The chemical problem at this site is how to cover a patch of greasy side chains while accommodating the charged groups and exposed loop backbone around it. The target is a bacterial HIT domain-containing protein, and the binder is a helical minibinder of 82 residues. All structures and outcomes here are computed, and none has been tested experimentally.

Target sequence: MSSADCLFCKFVSRDIEPDVVGETEHSLAFRDINAQAPTHVLVVPKRHVANAGELAEASAEELQDVVLLARSVAGGEGLAGDYRLVFNTGAGAGQSVFHAHLHLLGGRSMQWPPG

Starting binder: GLYELFVLINAQHRRFAAAPNSHAAIAYYLYRRALQVYERTGSKAFIRRFRPAIRGILEKATDPEERAFYRAILAVLDEVDR

Folding the sequences together gives this model.
Amino acid sequence: MSSADCLFCKFVSRDIEPDVVGETEHSLAFRDINAQAPTHVLVVPKRHVANAGELAEASAEELQDVVLLARSVAGGEGLAGDYRLVFNTGAGAGQSVFHAHLHLLGGRSMQWPPG
Amino acid sequence: GLYELFVLINAQHRRFAAAPNSHAAIAYYLYRRALQVYERTGSKAFIRRFRPAIRGILEKATDPEERAFYRAILAVLDEVDR
Repeated sequence: MSSADCLFCKFVSRDIEPDVVGETEHSLAFRDINAQAPTHVLVVPKRHVANAGELAEASAEELQDVVLLARSVAGGEGLAGDYRLVFNTGAGAGQSVFHAHLHLLGGRSMQWPPG
Repeated sequence: GLYELFVLINAQHRRFAAAPNSHAAIAYYLYRRALQVYERTGSKAFIRRFRPAIRGILEKATDPEERAFYRAILAVLDEVDR
């Protein structure tokens, strides 16, 4: 799938404007349209890579930035240090947009087991 | 009615989300975002802005069930924009 057809690339370019809650030089954070928790934010690298593993191979700095932006957003959402970060890799694990994205989930008790 | 279309659209998007189908993901996002903005602000601007894009996706689609999904989305947006 090319970046021209990628929903999250269109968010980064603002061809489609999502509900943005944070941004850095390397990353964008926006609310998930199908929230699964009182806080459900997606944090994406601006680089088009399919998943977190590919992001890690391409740039340790950009992967770090995604995680740190997620932490910053969690702070602004008042999550009191209680939140879950999830990367889904592959359709079998629930990934439906093949641009790496980190789910920030919080605002309720998070269940165990995680899946 | 409009309620049945909402139910149909919500049920059907999961079928397409299980595969990397960028056009279905785009169409569904545009639909949800347009309704979200209308609900929050009363503005129909995103309905009017996004309708041509979704119509373009429908015109290129060949799968009958996928086409029905896009038509259902457009029908809801048309009704809300009345």

Each candidate is made from the running best, initially the starting binder. Residues belong to the binder unless marked as the target's.

The first candidate combines p.Ala17Tyr in helix 1 with p.Arg49His in helix 3. The original residues graze target Ser96 and Asp15, respectively. Toward the target, this variant is predicted to be by far the weaker binder. It has no reliable placement, and such faint original contacts do not explain why.

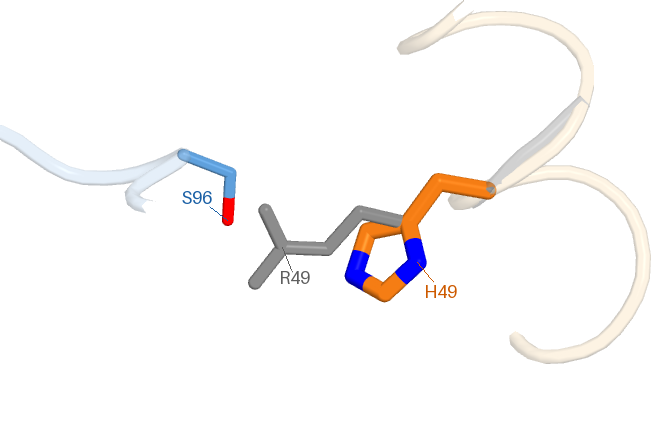
Close-up of p.Arg49His with target Ser96, the old binder overlaid on the new pose (old side chain gray, new orange, target residues blue). These views use one predicted model apiece and draw its polar contacts as dashes; the description keeps to bonds found in a majority of the models.

Next come p.His23Pro and p.Arg32Ala, both in helix 2. His23 brushes target Asp5, while Arg32 rests against target Ile33 and hydrogen bonds to its backbone and to target Asn34. Predicted binding after these mutations: greatly reduced. The model finds no convincing arrangement. Proline may disturb the helix and alanine cannot make arginine's hydrogen bonds, but their effects are not separated.

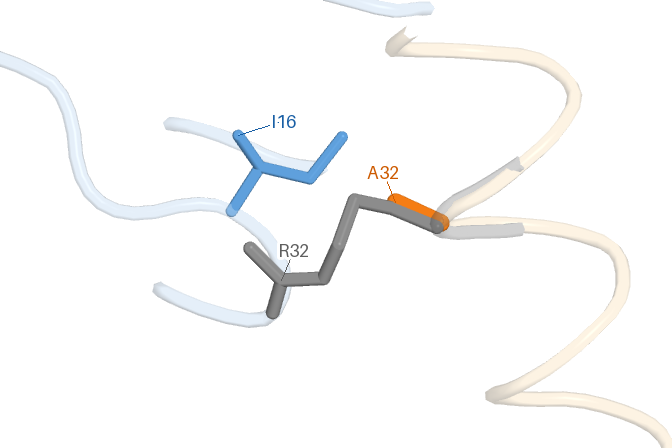
The p.Arg32Ala site with target Ile16, binders overlaid in the new pose.

With p.Tyr28Ile, a helix 2 ring that just reaches target Asn34 becomes a branched side chain. So, this variant versus the running best: it is expected to bind far more weakly. Its position is uncertain. The tyrosine may support the binder's own fold, since its target contact is minimal.

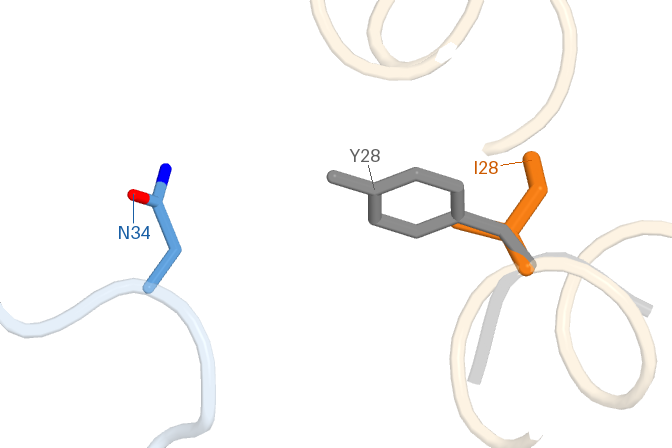
The p.Tyr28Ile site with target Asn34.

The p.Arg33Gln candidate removes a helix 2 charge in light contact with target Glu17, Asp19 and Ile33. It is much the weaker binder in the prediction, with no dependable docking. A positive charge near two target acids plausibly matters even without close contact.

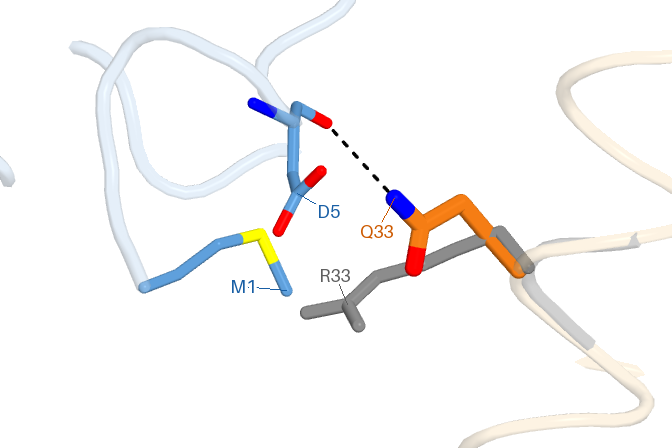
Overlaid binders at p.Arg33Gln, with target Met1 and Asp5.

Another candidate changes that arginine through p.Arg33Val and adds p.Ala19Gly, at a loop residue that skims target Ser96. Modelled binding after the pair: sharply reduced. No clear binding mode emerges. The lost charge is again a possible cause, though glycine could also loosen the loop.

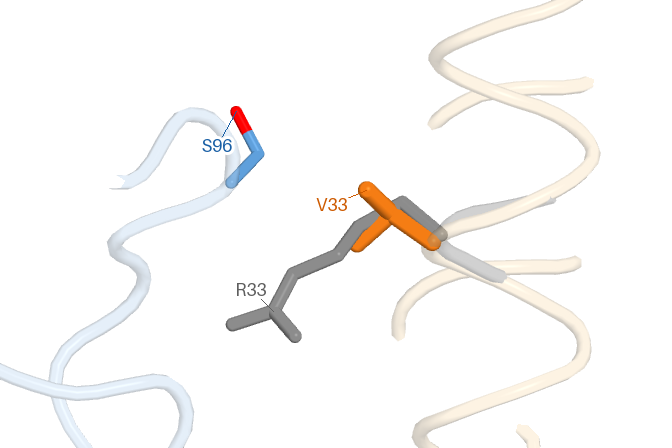
Overlaid binders at p.Arg33Val, with target Ser96.

The pair p.Arg40Val and p.Arg49Gln replaces two arginines. Arg40, in helix 2, forms a salt bridge with target Asp19, and Arg49 grazes target Asp15. Against the running best, the variant is predicted to bind far more weakly. Its geometry is unresolved, but losing two positive charges probably suits this acidic loop poorly.

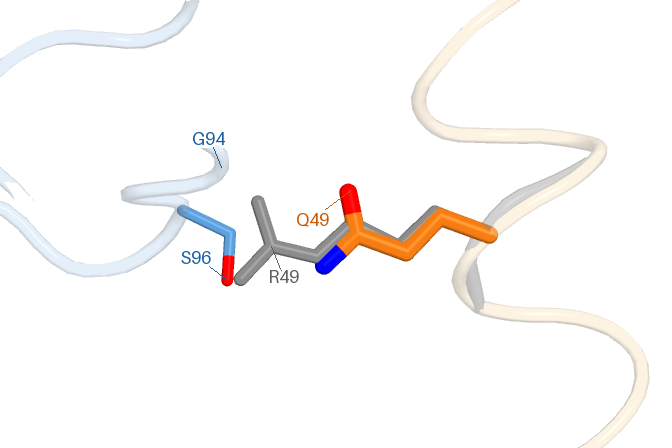
Overlaid binders at p.Arg49Gln, with target Gly94 and Ser96.

On its own, p.Arg32Phe puts a ring in place of the arginine that hydrogen bonds to target Ile33 and Asn34. This candidate is computed to be the weaker binder, and it cannot be placed reliably. Lost hydrogen bonds or an awkward fit for the rigid ring could be responsible.

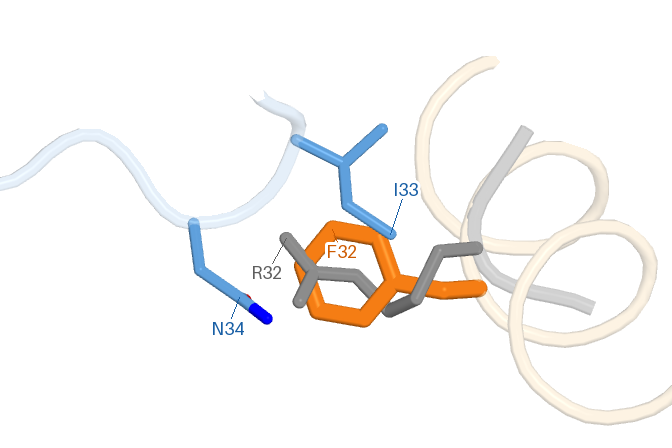
The p.Arg32Phe site with target Ile33 and Asn34.

In helix 3, p.Ala53Met lengthens a residue with no consistent target contact. Predicted binding after this mutation: improved, making it the running best. Met53 lies against target Ile16, and its flexible nonpolar chain likely covers surface that alanine cannot reach. Elsewhere, Arg33 gains packing and a backbone hydrogen bond with target Pro18, Asn21 meets target Met1, and Ser22 loses its contacts with target Asp5.

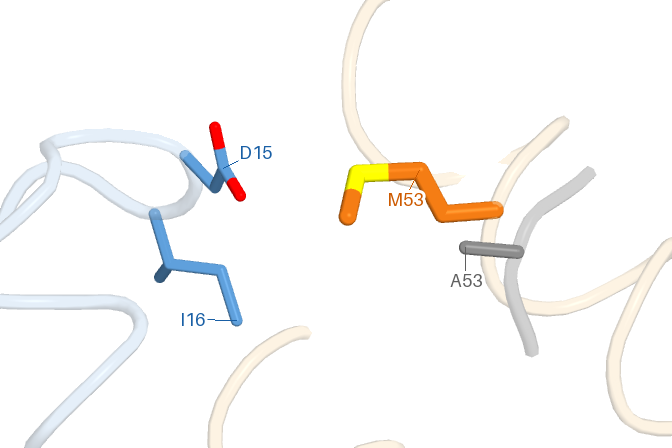
The p.Ala53Met site with target Asp15 and Ile16.

The mutation p.Tyr29Lys replaces a helix 2 ring nestled among target Leu7, Phe11, Ile16 and Ile33. Compared with the running best, the variant should bind far more weakly, according to the model. No trustworthy complex results, presumably because a charged, slender chain is a poor cover for a broad hydrophobic patch.

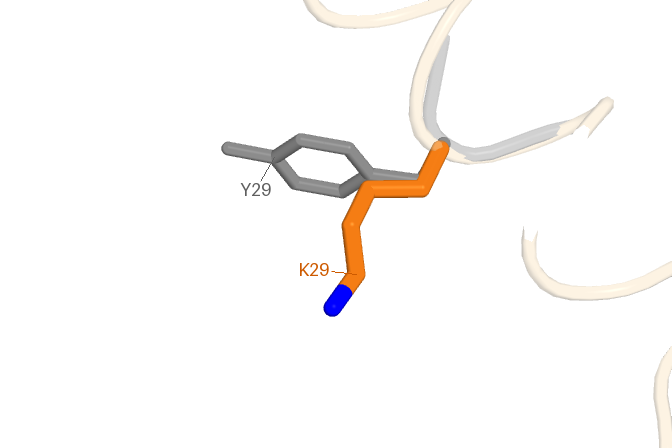
Overlaid binders at p.Tyr29Lys.

The next candidate changes the same tyrosine through p.Tyr29Leu, alongside p.Asn21His at the loop residue touching target Met1. It is predicted to be a much weaker binder, with no settled orientation. Leucine may lack the ring's reach, although the histidine could contribute too.

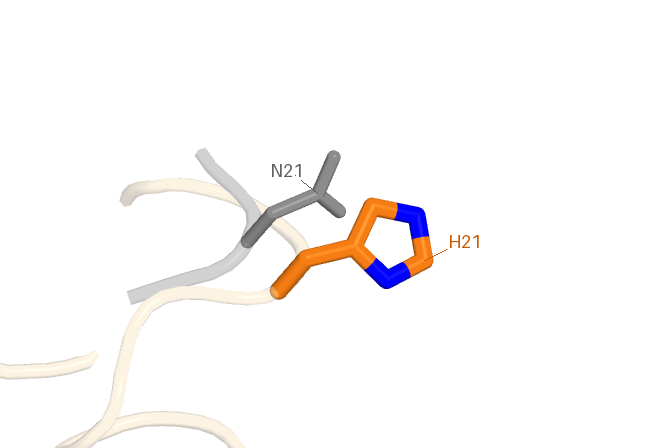
Overlaid binders at p.Asn21His.

One helical turn before Tyr29, p.Ala25Ile enlarges a residue that makes no lasting target contact. Computed binding after the mutation: greatly improved, so Ile25 joins Met53 in the running best. Ile25 sits against target Ser96, and Pro20 gains contacts with target Ala91 and Ser96, while Asn21 leaves target Met1. The added bulk seems to fill a gap and help seat the binder against this second target loop.

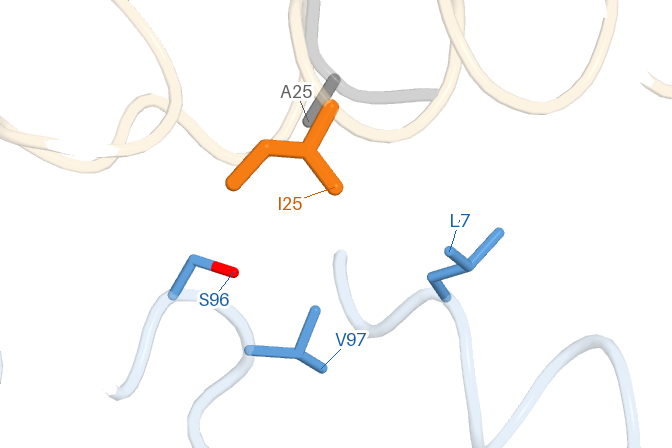
The p.Ala25Ile site with target Leu7, Ser96 and Val97.

Also in helix 2, p.Leu30Phe comes with p.Arg32Ser. Leu30 leans on target Ile16, and Arg32 hydrogen bonds to target Ile33 and Asn34. So, the pair versus the running best: far weaker predicted binding. The docking is uncertain. Phenylalanine might crowd target Ile16, or polar serine might suit target Ile33 poorly.

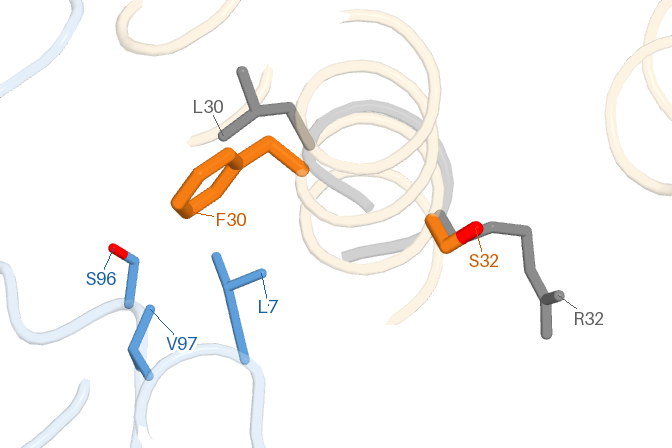
Overlaid binders at p.Leu30Phe and p.Arg32Ser, with target Leu7, Ser96 and Val97.

The p.Phe50Leu candidate shrinks a helix 3 residue that only brushes target Ile16. It is modelled as much the weaker binder and has no well-defined placement. That slight contact hardly explains the drop, so the ring may help brace the binder's helices.

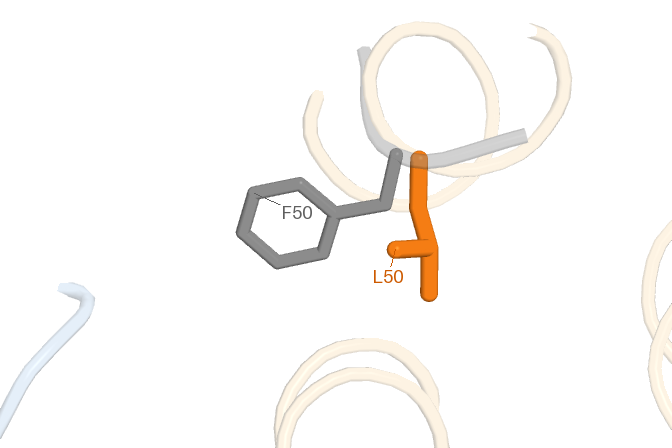
Overlaid binders at p.Phe50Leu.

Now take p.Pro20Trp with p.Ser22Lys. Pro20, in the loop, contacts target Ala91, Ser96 and Phe98, while Ser22, in helix 2, touches target Asp5 at this stage. Expected binding after both mutations: reduced. Trp20 retains target Ala91 and Phe98, and Lys22 touches target Asp5 without forming a salt bridge. Positions 20 and 25 both lose target Ser96, suggesting that the larger residues spoil a close fit.

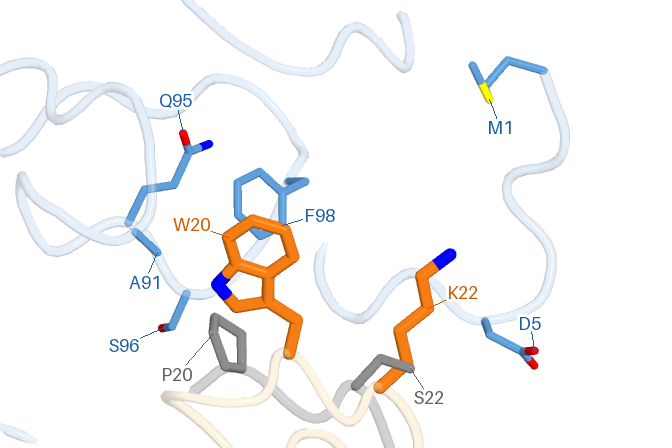
The p.Pro20Trp and p.Ser22Lys sites with target Met1, Asp5, Ala91, Gln95, Ser96 and Phe98.

Pairing p.Arg32Ala with p.Phe50Tyr changes the arginine bonded to target Ile33 and Asn34 and the ring grazing target Ile16. Set against the running best, the variant is predicted to bind tighter, and both mutations carry forward. Ala32 keeps contact with target Ile33 but loses the hydrogen bonds. Tyr50 presses against target Ile16 and hydrogen bonds to the backbone of target Glu17. Arg49 also gains contact with target Glu17 and a hydrogen bond to the backbone of target Arg14.

The new hydroxyl may anchor this edge, but neither mutation is tested alone. Arg32 is evidently dispensable here, so the earlier losses involving it may reflect the particular replacements, their partner mutations or the absence of Tyr50.

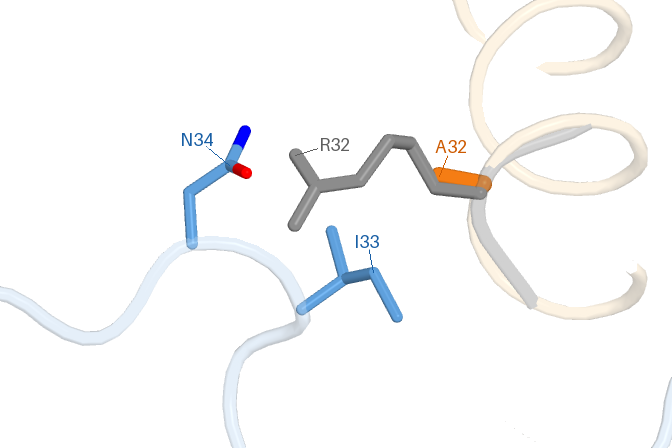
The p.Arg32Ala site with target Ile33 and Asn34.

The p.Tyr29Val candidate shortens the residue now spanning target Leu7, Phe11, Ile16, Pro18 and Ile33. Toward the target, it is the weaker binder by prediction. Val29 reaches only target Leu7 and Phe11, and Arg33 loses contact with target Ile33. Together with the lysine and leucine variants, this suggests that the patch needs a broad ring.

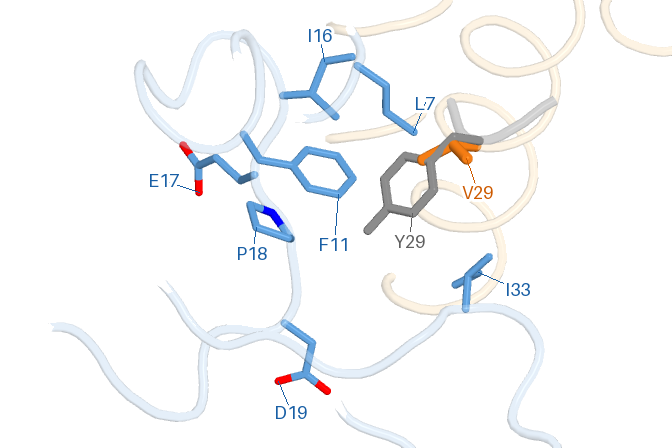
The p.Tyr29Val site with target Leu7, Phe11, Ile16, Glu17, Pro18, Asp19 and Ile33.

In helix 1, p.Val7Leu alters a residue with no persistent target contact. Predicted binding after this mutation: about the same, so the running best keeps valine. Leucine makes no regular contact either, as seems reasonable for a conservative swap outside the interface.

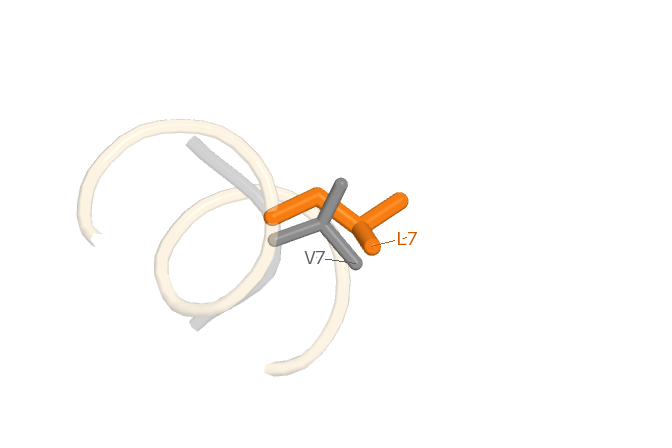
Close-up of p.Val7Leu.

The best design overall carries p.Ala25Ile, p.Arg32Ala, p.Phe50Tyr and p.Ala53Met, and is predicted to bind far better than the start.

Final binder: GLYELFVLINAQHRRFAAAPNSHAIIAYYLYARALQVYERTGSKAFIRRYRPMIRGILEKATDPEERAFYRAILAVLDEVDR

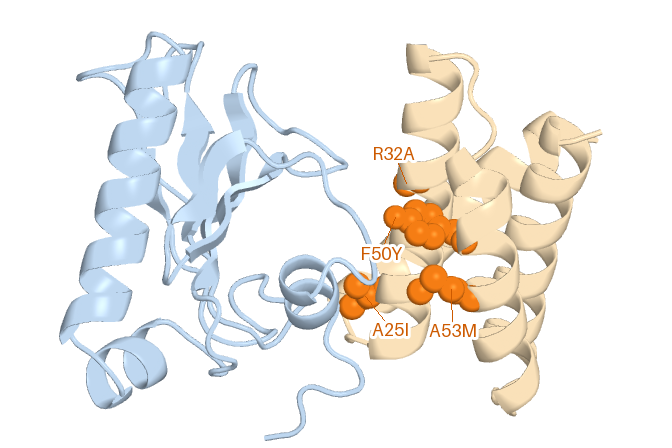
The whole final complex, with the target pale blue, the binder pale orange and side chains that differ from the start as orange spheres.

For this target, the predictions favor a hydrophobic center built around an aromatic Tyr29. Ile26 covers target Leu7 and Lys10, while Leu30, Tyr50 and the long Met53 surround target Ile16. Compact Pro20 and branched Ile25 fit against the target's Ser96 loop.

Around that center, they favor positive charges and hydrogen bond donors. Arg40 pairs with target Asp19, Arg49 pairs with target Glu17, and Arg33, Arg49 and Tyr50 bond to the target backbone between Arg14 and Pro18. Position 32 can be as small as alanine, at least alongside Tyr50.

The predictions argue against giving up the rings at 28, 29 and 50, neutralizing Arg33 or putting phenylalanine at 32. Proline at 23, extra bulk at 20, 22 or 30, and removal of Arg40 or Arg49 also look risky, although those mutations appear only in combinations.